# Redesigning a minibinder against a PilT domain protein

The surface this binder covers is mostly helical, with nonpolar patches bordered by charged side chains and short loops. It belongs to a PilT domain protein from Chloroflexota. The 71-residue minibinder meets it with its helices, a pair of strands and connecting loops.

Target sequence: MRVVLDVNVFVSALISSRGAPRLIVDAWRDEAYALLLSAAILEEMARVLAYPRLAALHGMTAAEVADWLALVREESRIVEPTEQIDISADETDNRYLECAVAGGADYLVTGDKQHLLPLGAFRGIRIVSPATFAALLQIGPA

Starting binder: SRKDKIFELFDKISSLFADILAQVFKEFAEENGGKGVSFDDDLNVSLDMDGRILILTFDPEEVAAIKKAVA

Computed backbone of the complex, before any changes:
């Protein structure tokens, strides 16, 4: 099973100890699915982690964040999208869709109720909330 | 392993109590004049980071603590 995670899901998992995003990332740790990443998504992860209030929380320098993301990259399935997708006003959403299409994702996991979740599916890729995906991994509500 | 090293950061942060998390969001809201933190019915907390919206998902207890802190 191949999955793209919204960067916000990954960041939520970092700062929440018990939420659905943490269950999803713990399942990745346990190899329940292959995490798909692209250079664009890794850049977005770096930008989000550099926001001052989040940097204060995780305590890493920019160099430490880069090293940490290099480890994440090495444990992920790296995708190089070739098709431009321009269906969302939020360009980050388009980068998630591009990665998902190029990587043959089964799921795109996001909390975005405004642009991504209303699609329901995109080219056979199911777009689901963190709660829905966590339930799928555990066959029931947490 | 590399995954173990990745998860050292997750484990470090997960040792923080919900009160510390709530204080981070309280300070964020105060910087934005009592705005910039909003909630929905699906455990999402939205942060307005100078026009960039970050949508973070938590568990019910964490959301409750954040709501109380920013009230």
């Amino acid at each position: 099973m191949r999955v793209v995670l919204d960067v916000n899901v990954f960041v939520s998992a970092l700062i929440s100890s018990r939420g659905a995003p943490r269950l999803i990332v713990d399942a990745w740790r346990d190899e329940a699915y292959a995490l798909l990443l692209s250079a664009a998504i890794l850049e977005e992860m770096a930008r989000v982690l550099a926001y001052p209030r989040l940097a204060a929380l995780h305590g890493m320098t920019a160099a430490e964040v880069a090293d940490w993301l290099a480890l994440v990259r090495e444990e992920s399935r790296i995708v190089e999208p070739t098709e431009q997708i321009d269906i969302s006003a939020d360009e980050t959403d388009n980068r998630y869709l591009e990665c998902a299409v190029a990587g043959g994702a089964d799921y795109l996991v996001t909390g975005d109720k405004q642009h991504l979740l209303p699609l329901g599916a995109f080219r056979g890729i199911r777009i689901v909330s963190p709660a829905t995906f966590a339930a799928l991994l555990q066959i029931g509500p947490a | 392993s590399r995954k173990d090293k990745i998860f050292e950061l997750f484990d470090k942060i997960s040792s923080l109590f919900a009160d510390i998390l709530a204080q981070v969001f309280k300070e964020f809201a105060e910087e934005n004049g009592g705005k910039g933190v909003s909630f929905d019915d699906d455990l999402n907390v939205s942060l307005d980071m100078d026009g960039r919206i970050l949508i973070l998902t938590f568990d019910p207890e964490e959301v409750a603590a954040i709501k109380k802190a920013v009230a």

All structures and outcomes here are computed, not measured. Each variant is built on the baseline, the best design so far, and compared with it. Substitutions always refer to the binder.

## Leu54Glu

Taken alone, Leu54Glu is predicted to bind about as tightly as the baseline. Leucine, on the second strand, rests against target Asn8 and Val48. Glutamate hydrogen-bonds to target Asn8 and Tyr51 but approaches the like-charged Glu44, so gains and costs may cancel. The baseline stays.

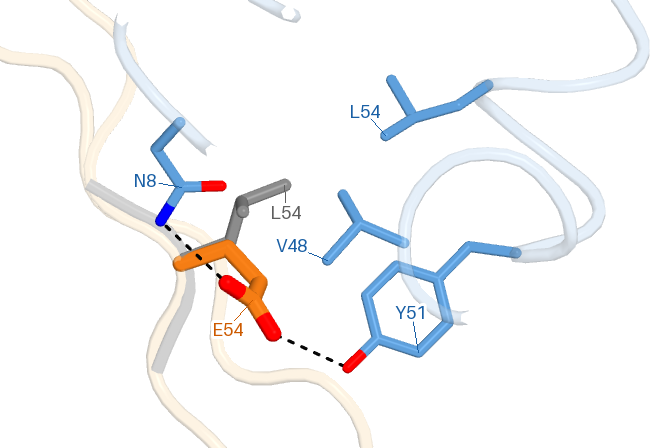
Leu54Glu near target Asn8, Val48 and Tyr51, with the old side chain gray, the new one orange and target residues blue. These views use one predicted model apiece and draw its polar contacts as dashes; some don't hold up in repeat predictions, and the text doesn't count them.

## Leu9Phe, Phe10Met, Arg52Asp and Ile55Val

Against the baseline, this variant ties on predicted affinity and is set aside. In the first helix, Phe9 keeps target Trp68 but loses Leu14 and Met60, while Met10 preserves most of phenylalanine's contacts. On the second strand, Asp52 trades a salt bridge to target Glu44 for one to Arg47, and the shorter Val55 loses target Asp112.

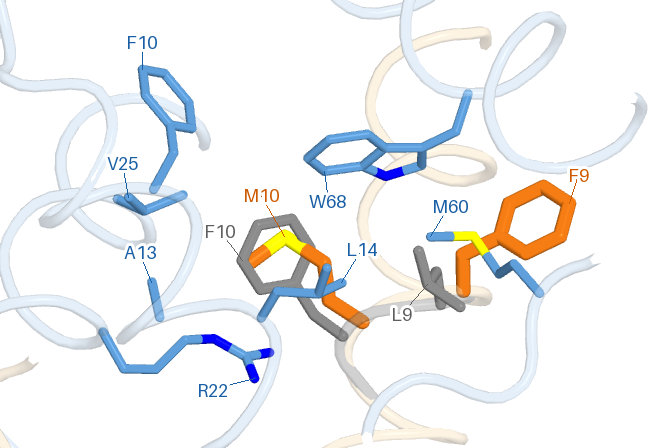
Phe10Met and Leu9Phe beside target Leu14, Val25, Met60 and Trp68.

## Ile13Glu and Glu62Gly

With Ile13Glu and Glu62Gly, modelled binding holds steady. Position 13 gives up target Leu14, Ile15 and His58, and position 62, in the third helix, loses its hydrogen bond to target Ser16. Neither original side chain seems essential, although a new salt bridge from binder Asp11 to target Arg29 may compensate. Neither change is kept.

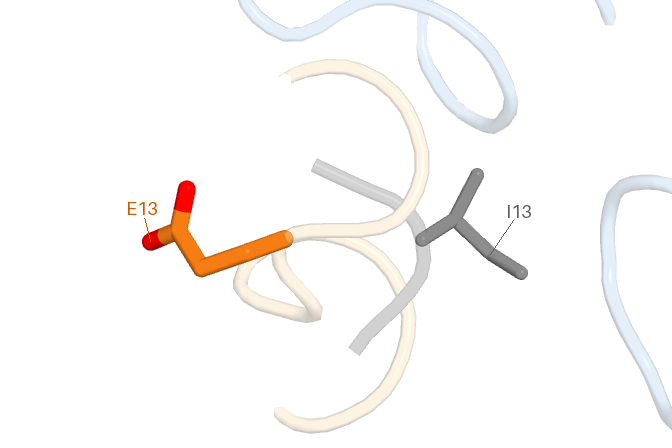
Ile13Glu, with the old binder laid onto the new pose and no target residue close enough to draw.

## Asp4Gly

Following Asp4Gly, predicted binding is essentially unaltered. Glycine removes a salt bridge from the first helix to target Arg29. That pair appears dispensable, perhaps because water competes well for surface charges. The baseline keeps aspartate.

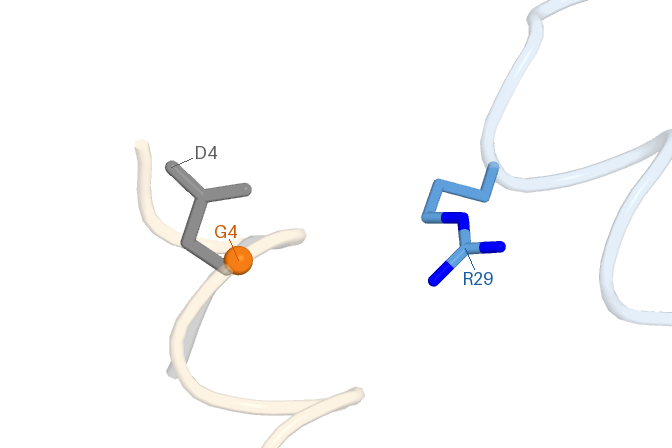
Asp4Gly beside target Arg29.

## Phe10Glu

The complex bearing Phe10Glu is predicted to be looser than the baseline's, and the substitution is dropped. Binder Phe10 sits among target Phe10, Ala13, Leu14, Arg22, Val25 and Trp68. The glutamate variant cannot be placed reliably, so its contacts are unknown. Since methionine was tolerated in combination, this pocket probably needs nonpolar bulk and penalizes a buried charge.

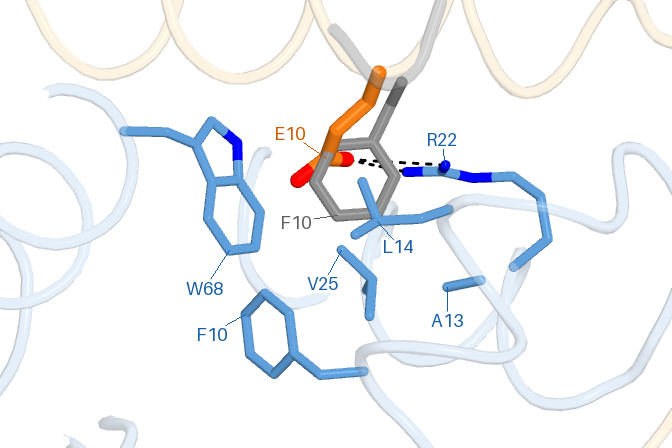
Phe10Glu with target Phe10, Ala13, Leu14, Arg22, Val25 and Trp68.

## Ala18Glu

By itself, Ala18Glu is predicted to bind more tightly, and it becomes the baseline. Neither residue makes a lasting target contact from this loop after the first helix. Nearby, binder Ser14 gains a backbone hydrogen bond with target Leu14, and Phe17 reaches target Ile15. The benefit may therefore be indirect, through the seating of the helix end.

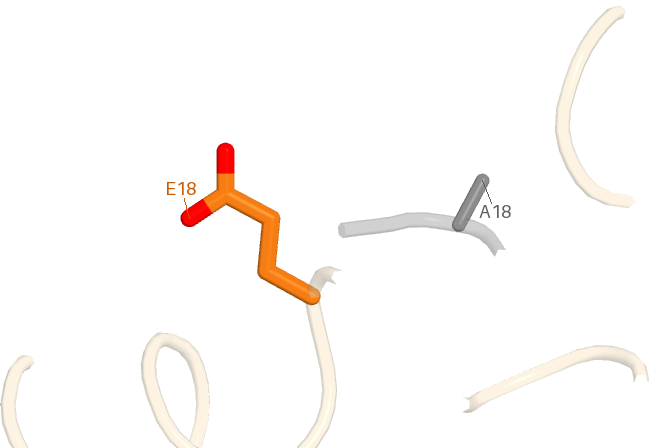
Ala18Glu, with the old binder laid onto the new pose and no target residue near enough to show.

## Arg2Lys and Phe7Met

This pair ties with the baseline on computed affinity and is not adopted. At the start of the first helix, lysine keeps the salt bridge to target Glu74 but not that to Glu75. Met7 still touches target Val25 and Arg29 but loses Trp28. Retaining positive charge and nonpolar character seems sufficient.

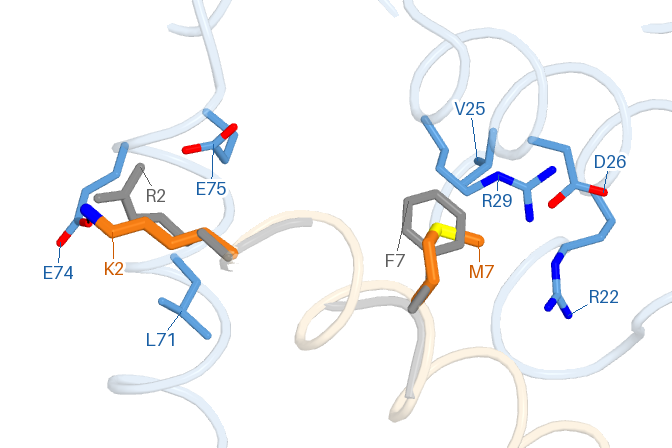
Arg2Lys and Phe7Met near target Val25, Arg29, Glu74 and Glu75.

## Ile13Leu, Asp40Asn, Asp42Glu and Glu62Tyr

With these substitutions, modelled binding drops, so the baseline stands. Leu13 keeps isoleucine's contacts with target Leu14 and His58. Loop positions 40 and 42 both lose their salt bridges to target Lys113, and Tyr62 loses the hydrogen bond to target Ser16. These polar losses are plausible causes, but none is isolated.

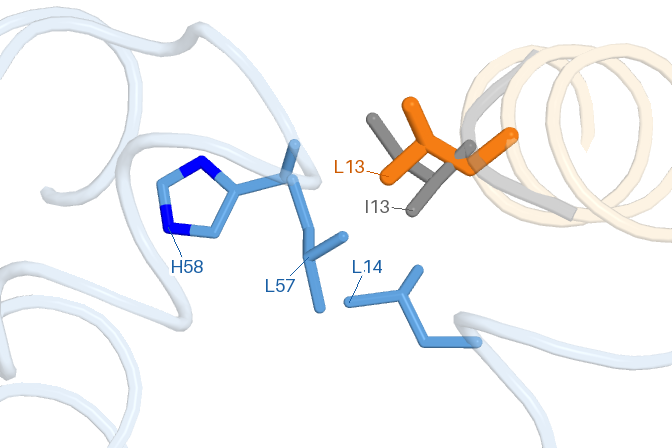
Ile13Leu beside target Leu14, Leu57 and His58.

## Asp42Glu, Met49Leu, Ile53Met and Glu62Phe

Following these changes, predicted binding is reduced, and they are discarded. Glu42 still pairs with target Lys113, Leu49 still meets target Tyr51, and Met53 loses only a marginal contact with target Asn8. Phe62 touches target Ser16 without hydrogen-bonding to it. Glycine also lacked that bond and was tolerated, so aromatic bulk is a likelier suspect, though Asp42Glu likewise appears in both weakened variants.

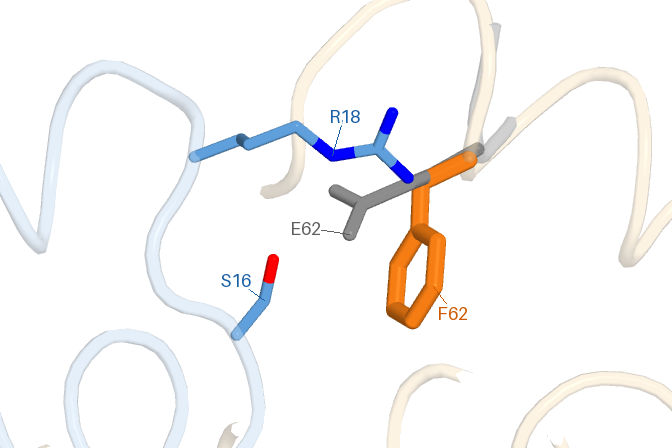
Glu62Phe beside target Ser16 and Arg18.

## Arg2Lys and Ile13Leu

The complex bearing Arg2Lys and Ile13Leu is expected to be much like the baseline's in strength. Lys2 again retains the salt bridge to target Glu74, and Leu13 covers target Leu14 and His58 as isoleucine does. These conservative changes are left aside.

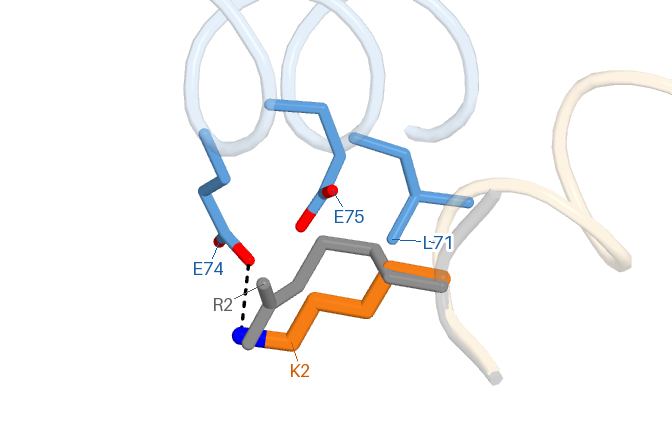
Arg2Lys beside target Leu71, Glu74 and Glu75.

## Leu16His, Phe28Met, Glu31Gln and Phe58His

Taken together, these substitutions are predicted to bind far less tightly, and none is kept. The binder shifts on the target. In the second helix, positions 28 and 31 both lose target Arg53, while His58 in a binder loop loses target Ile15 and Ser16. Position 16 only grazes the target before and after. Several anchors go at once, so the cause cannot be assigned.

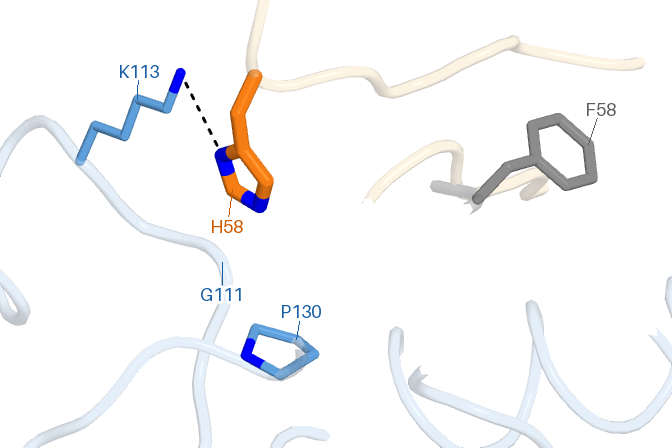
Phe58His, with the old binder laid onto the new pose, and target Gly111, Lys113 and Pro130.

## Phe28Tyr

Against the baseline, Phe28Tyr ties on predicted affinity. Either ring lies against target Arg53, as aromatic rings often do with arginine, and the hydroxyl adds no evident bond. Phenylalanine stays.

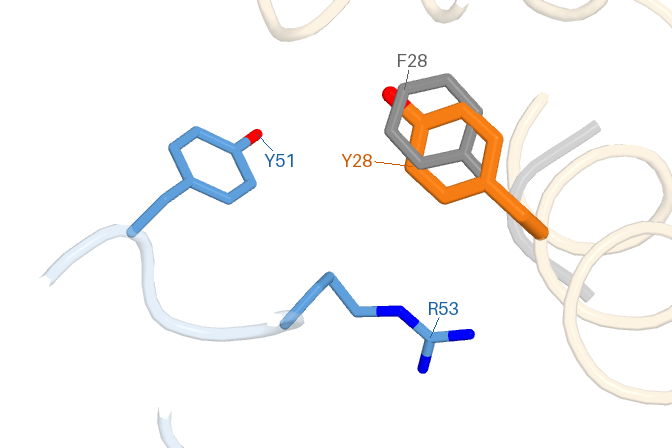
Phe28Tyr near target Tyr51 and Arg53.

## Ile13Leu

With Ile13Leu alone, modelled binding holds steady and the baseline is unchanged. Both isomers contact target Leu14 and His58. The earlier loss in the variant that also altered positions 40, 42 and 62 therefore probably arose at those sites.

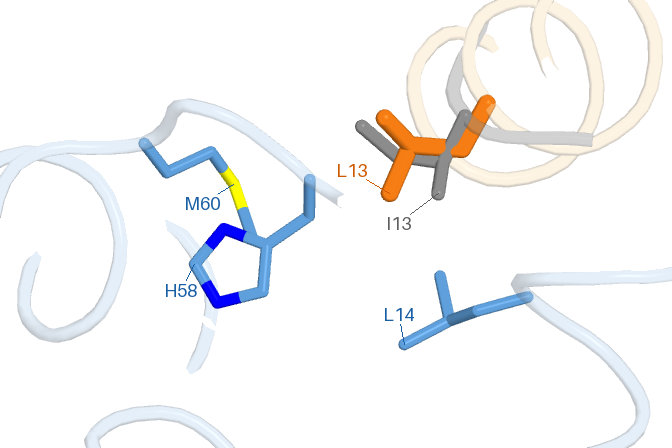
Ile13Leu with target Leu14, His58 and Met60.

## Ile13Leu and Phe17Tyr

Following this pair, predicted binding is enhanced, and both enter the baseline. Leu13 keeps the same partners. At the end of the first helix, Tyr17 loses target Ile15 but stays against Leu57 and hydrogen-bonds to its backbone. Binder Glu18 now also hydrogen-bonds to target Ser17. Because Ile13Leu alone was neutral, tyrosine probably supplies the gain, adding a polar anchor while retaining a ring.

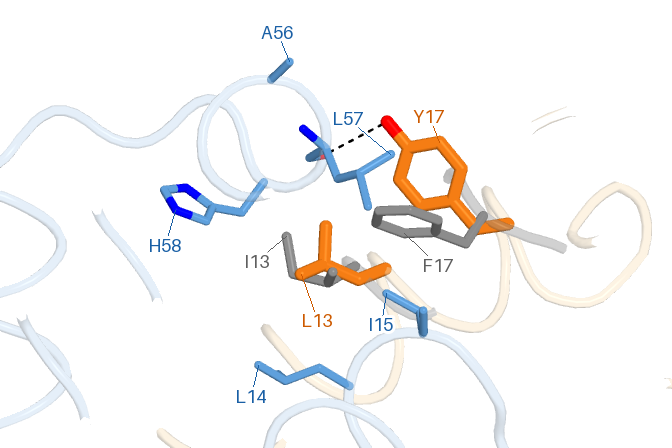
Ile13Leu and Phe17Tyr among target Leu14, Ile15, Leu57 and His58.

## Leu9Tyr and Leu56Phe

The complex bearing Leu9Tyr and Leu56Phe is predicted to be far looser, and the pair is rejected. Tyr9 loses target Leu14. On the second strand, Phe56 keeps target Val11 and trades Asn8 for Ser12, Ile15 and Leu54. Binder Ser14 loses its hydrogen bonds to target Leu14 and Arg22, suggesting that added bulk disturbs the fit. Phe9 was tolerated earlier, which points tentatively to position 56 or tyrosine's hydroxyl.

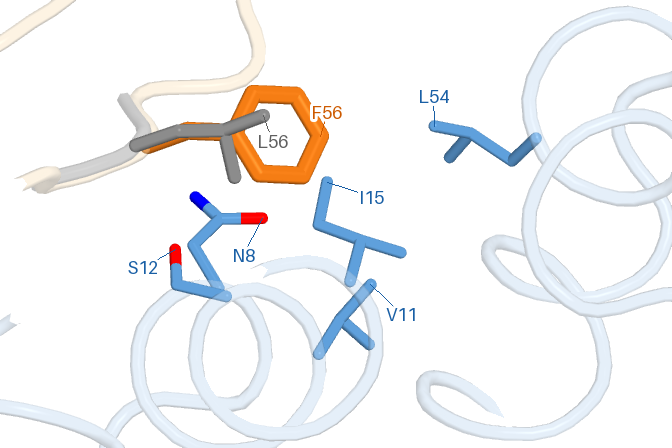
Leu56Phe among target Asn8, Val11, Ser12, Ile15 and Leu54.

## Glu31His

On its own, Glu31His is expected to bind far less tightly and is dropped. Histidine touches target Arg53 but, being mostly neutral, does not replace glutamate's salt bridge. Binder Glu18 also loses its bonds to target Ser17. A need for negative charge at position 31 would fit the earlier variant containing Glu31Gln too.

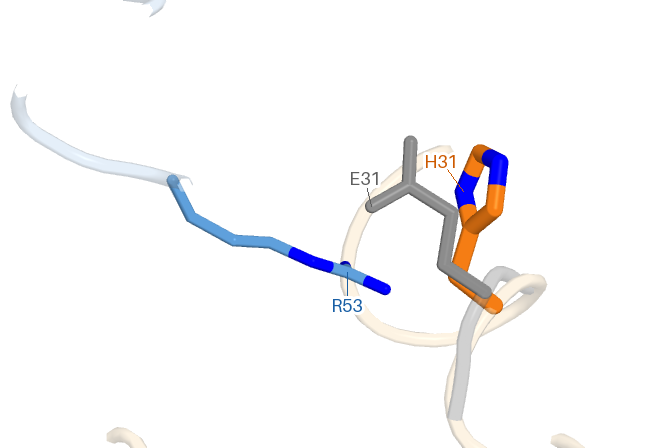
Glu31His beside target Arg53.

## Arg2Gln and Glu18Lys

Against the baseline, this variant loses heavily on predicted affinity and is discarded. Gln2 replaces the salt bridges to target Glu74 and Glu75 with a hydrogen bond to Glu74. Lys18 loses glutamate's contacts with target Ser16, Ser17 and Arg18, and that arginine may repel it. Either substitution could be responsible.

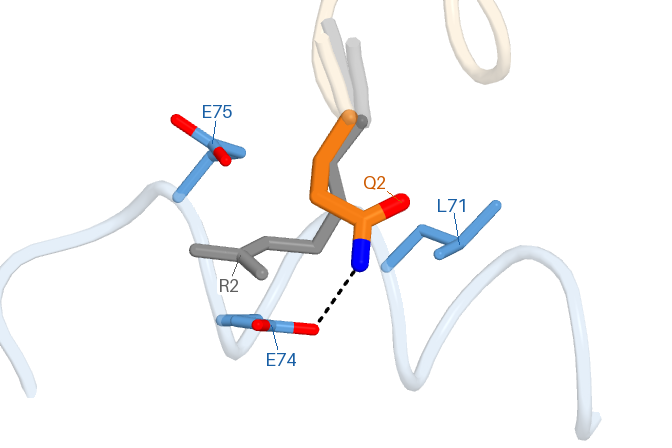
Arg2Gln beside target Leu71, Glu74 and Glu75.

## Arg2Lys, Phe7Met, Phe28Tyr and Met49Ile

With these substitutions, modelled binding rises, and all four join the baseline. Lys2 pairs with target Glu74, Met7 meets target Val25 and Arg29, and Tyr28 lies against target Arg53. Ile49, on the first strand, keeps target Tyr51 but loses Arg53, while binder Tyr17 gains target Ile15. The first three changes were neutral earlier, so Met49Ile or the combination may matter, but the contacts offer no clear explanation.

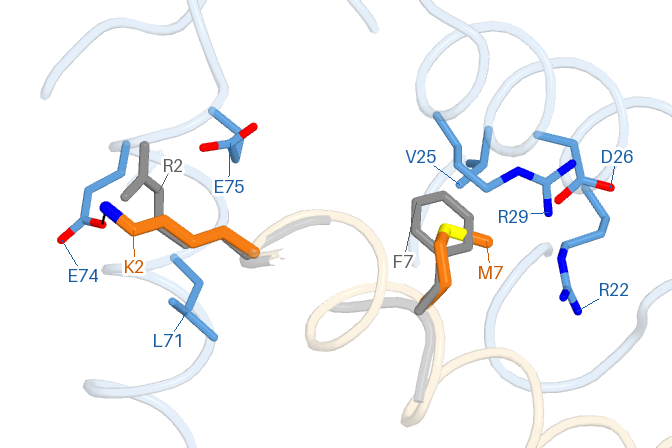
Arg2Lys and Phe7Met with target Val25, Arg29, Leu71, Glu74 and Glu75.

## Lys5Met

Following Lys5Met, predicted binding is greatly reduced, so lysine stays. Both side chains reach target Leu71 from the first helix, and local contacts do not explain the loss. Farther away, binder Glu18 loses target Ser16 and Ser17, hinting at an indirect effect.

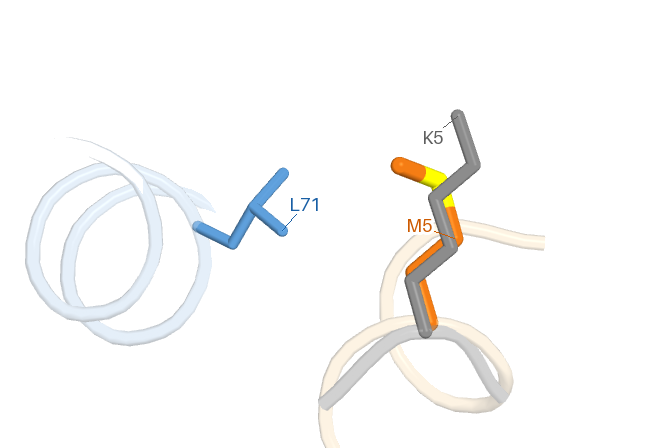
Lys5Met beside target Leu71.

## The final design

The best design carries Arg2Lys, Phe7Met, Ile13Leu, Phe17Tyr, Ala18Glu, Phe28Tyr and Met49Ile. Its interface is confidently modelled, and it is predicted to bind far better than the starting design.

Final binder: SKKDKIMELFDKLSSLYEDILAQVFKEYAEENGGKGVSFDDDLNVSLDIDGRILILTFDPEEVAAIKKAVA

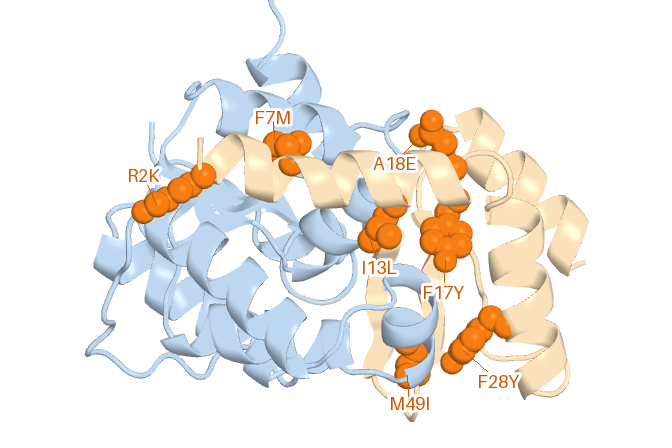
The whole final complex, with the target pale blue, the binder pale orange and side chains that differ from the start as orange spheres.

## What this target wants

The predictions favor a nonpolar face on the binder's first helix. Ile6, Leu9 and Phe10 surround target Trp68, and position 10 needs a large hydrophobic side chain. At the helix end, they favor Tyr17, which can bond to the backbone of target Leu57, and Glu18 beside target Ser17.

Around this core, they favor complementary charges: Glu31 opposite target Arg53, and probably lysine or arginine at position 2 opposite target Glu74. Lys5 is also preferred, for unclear reasons. Aromatic rings at binder positions 28 and 58 and leucine at 56 seem worth retaining, while positions 4, 13 and 54 are more forgiving.

The predictions argue against glutamate at position 10, histidine at 31 and methionine at 5. Evidence from combined substitutions also counsels caution with aromatic bulk at 56 or 62, lysine at 18, and loss of the acidic loop's pairing with target Lys113.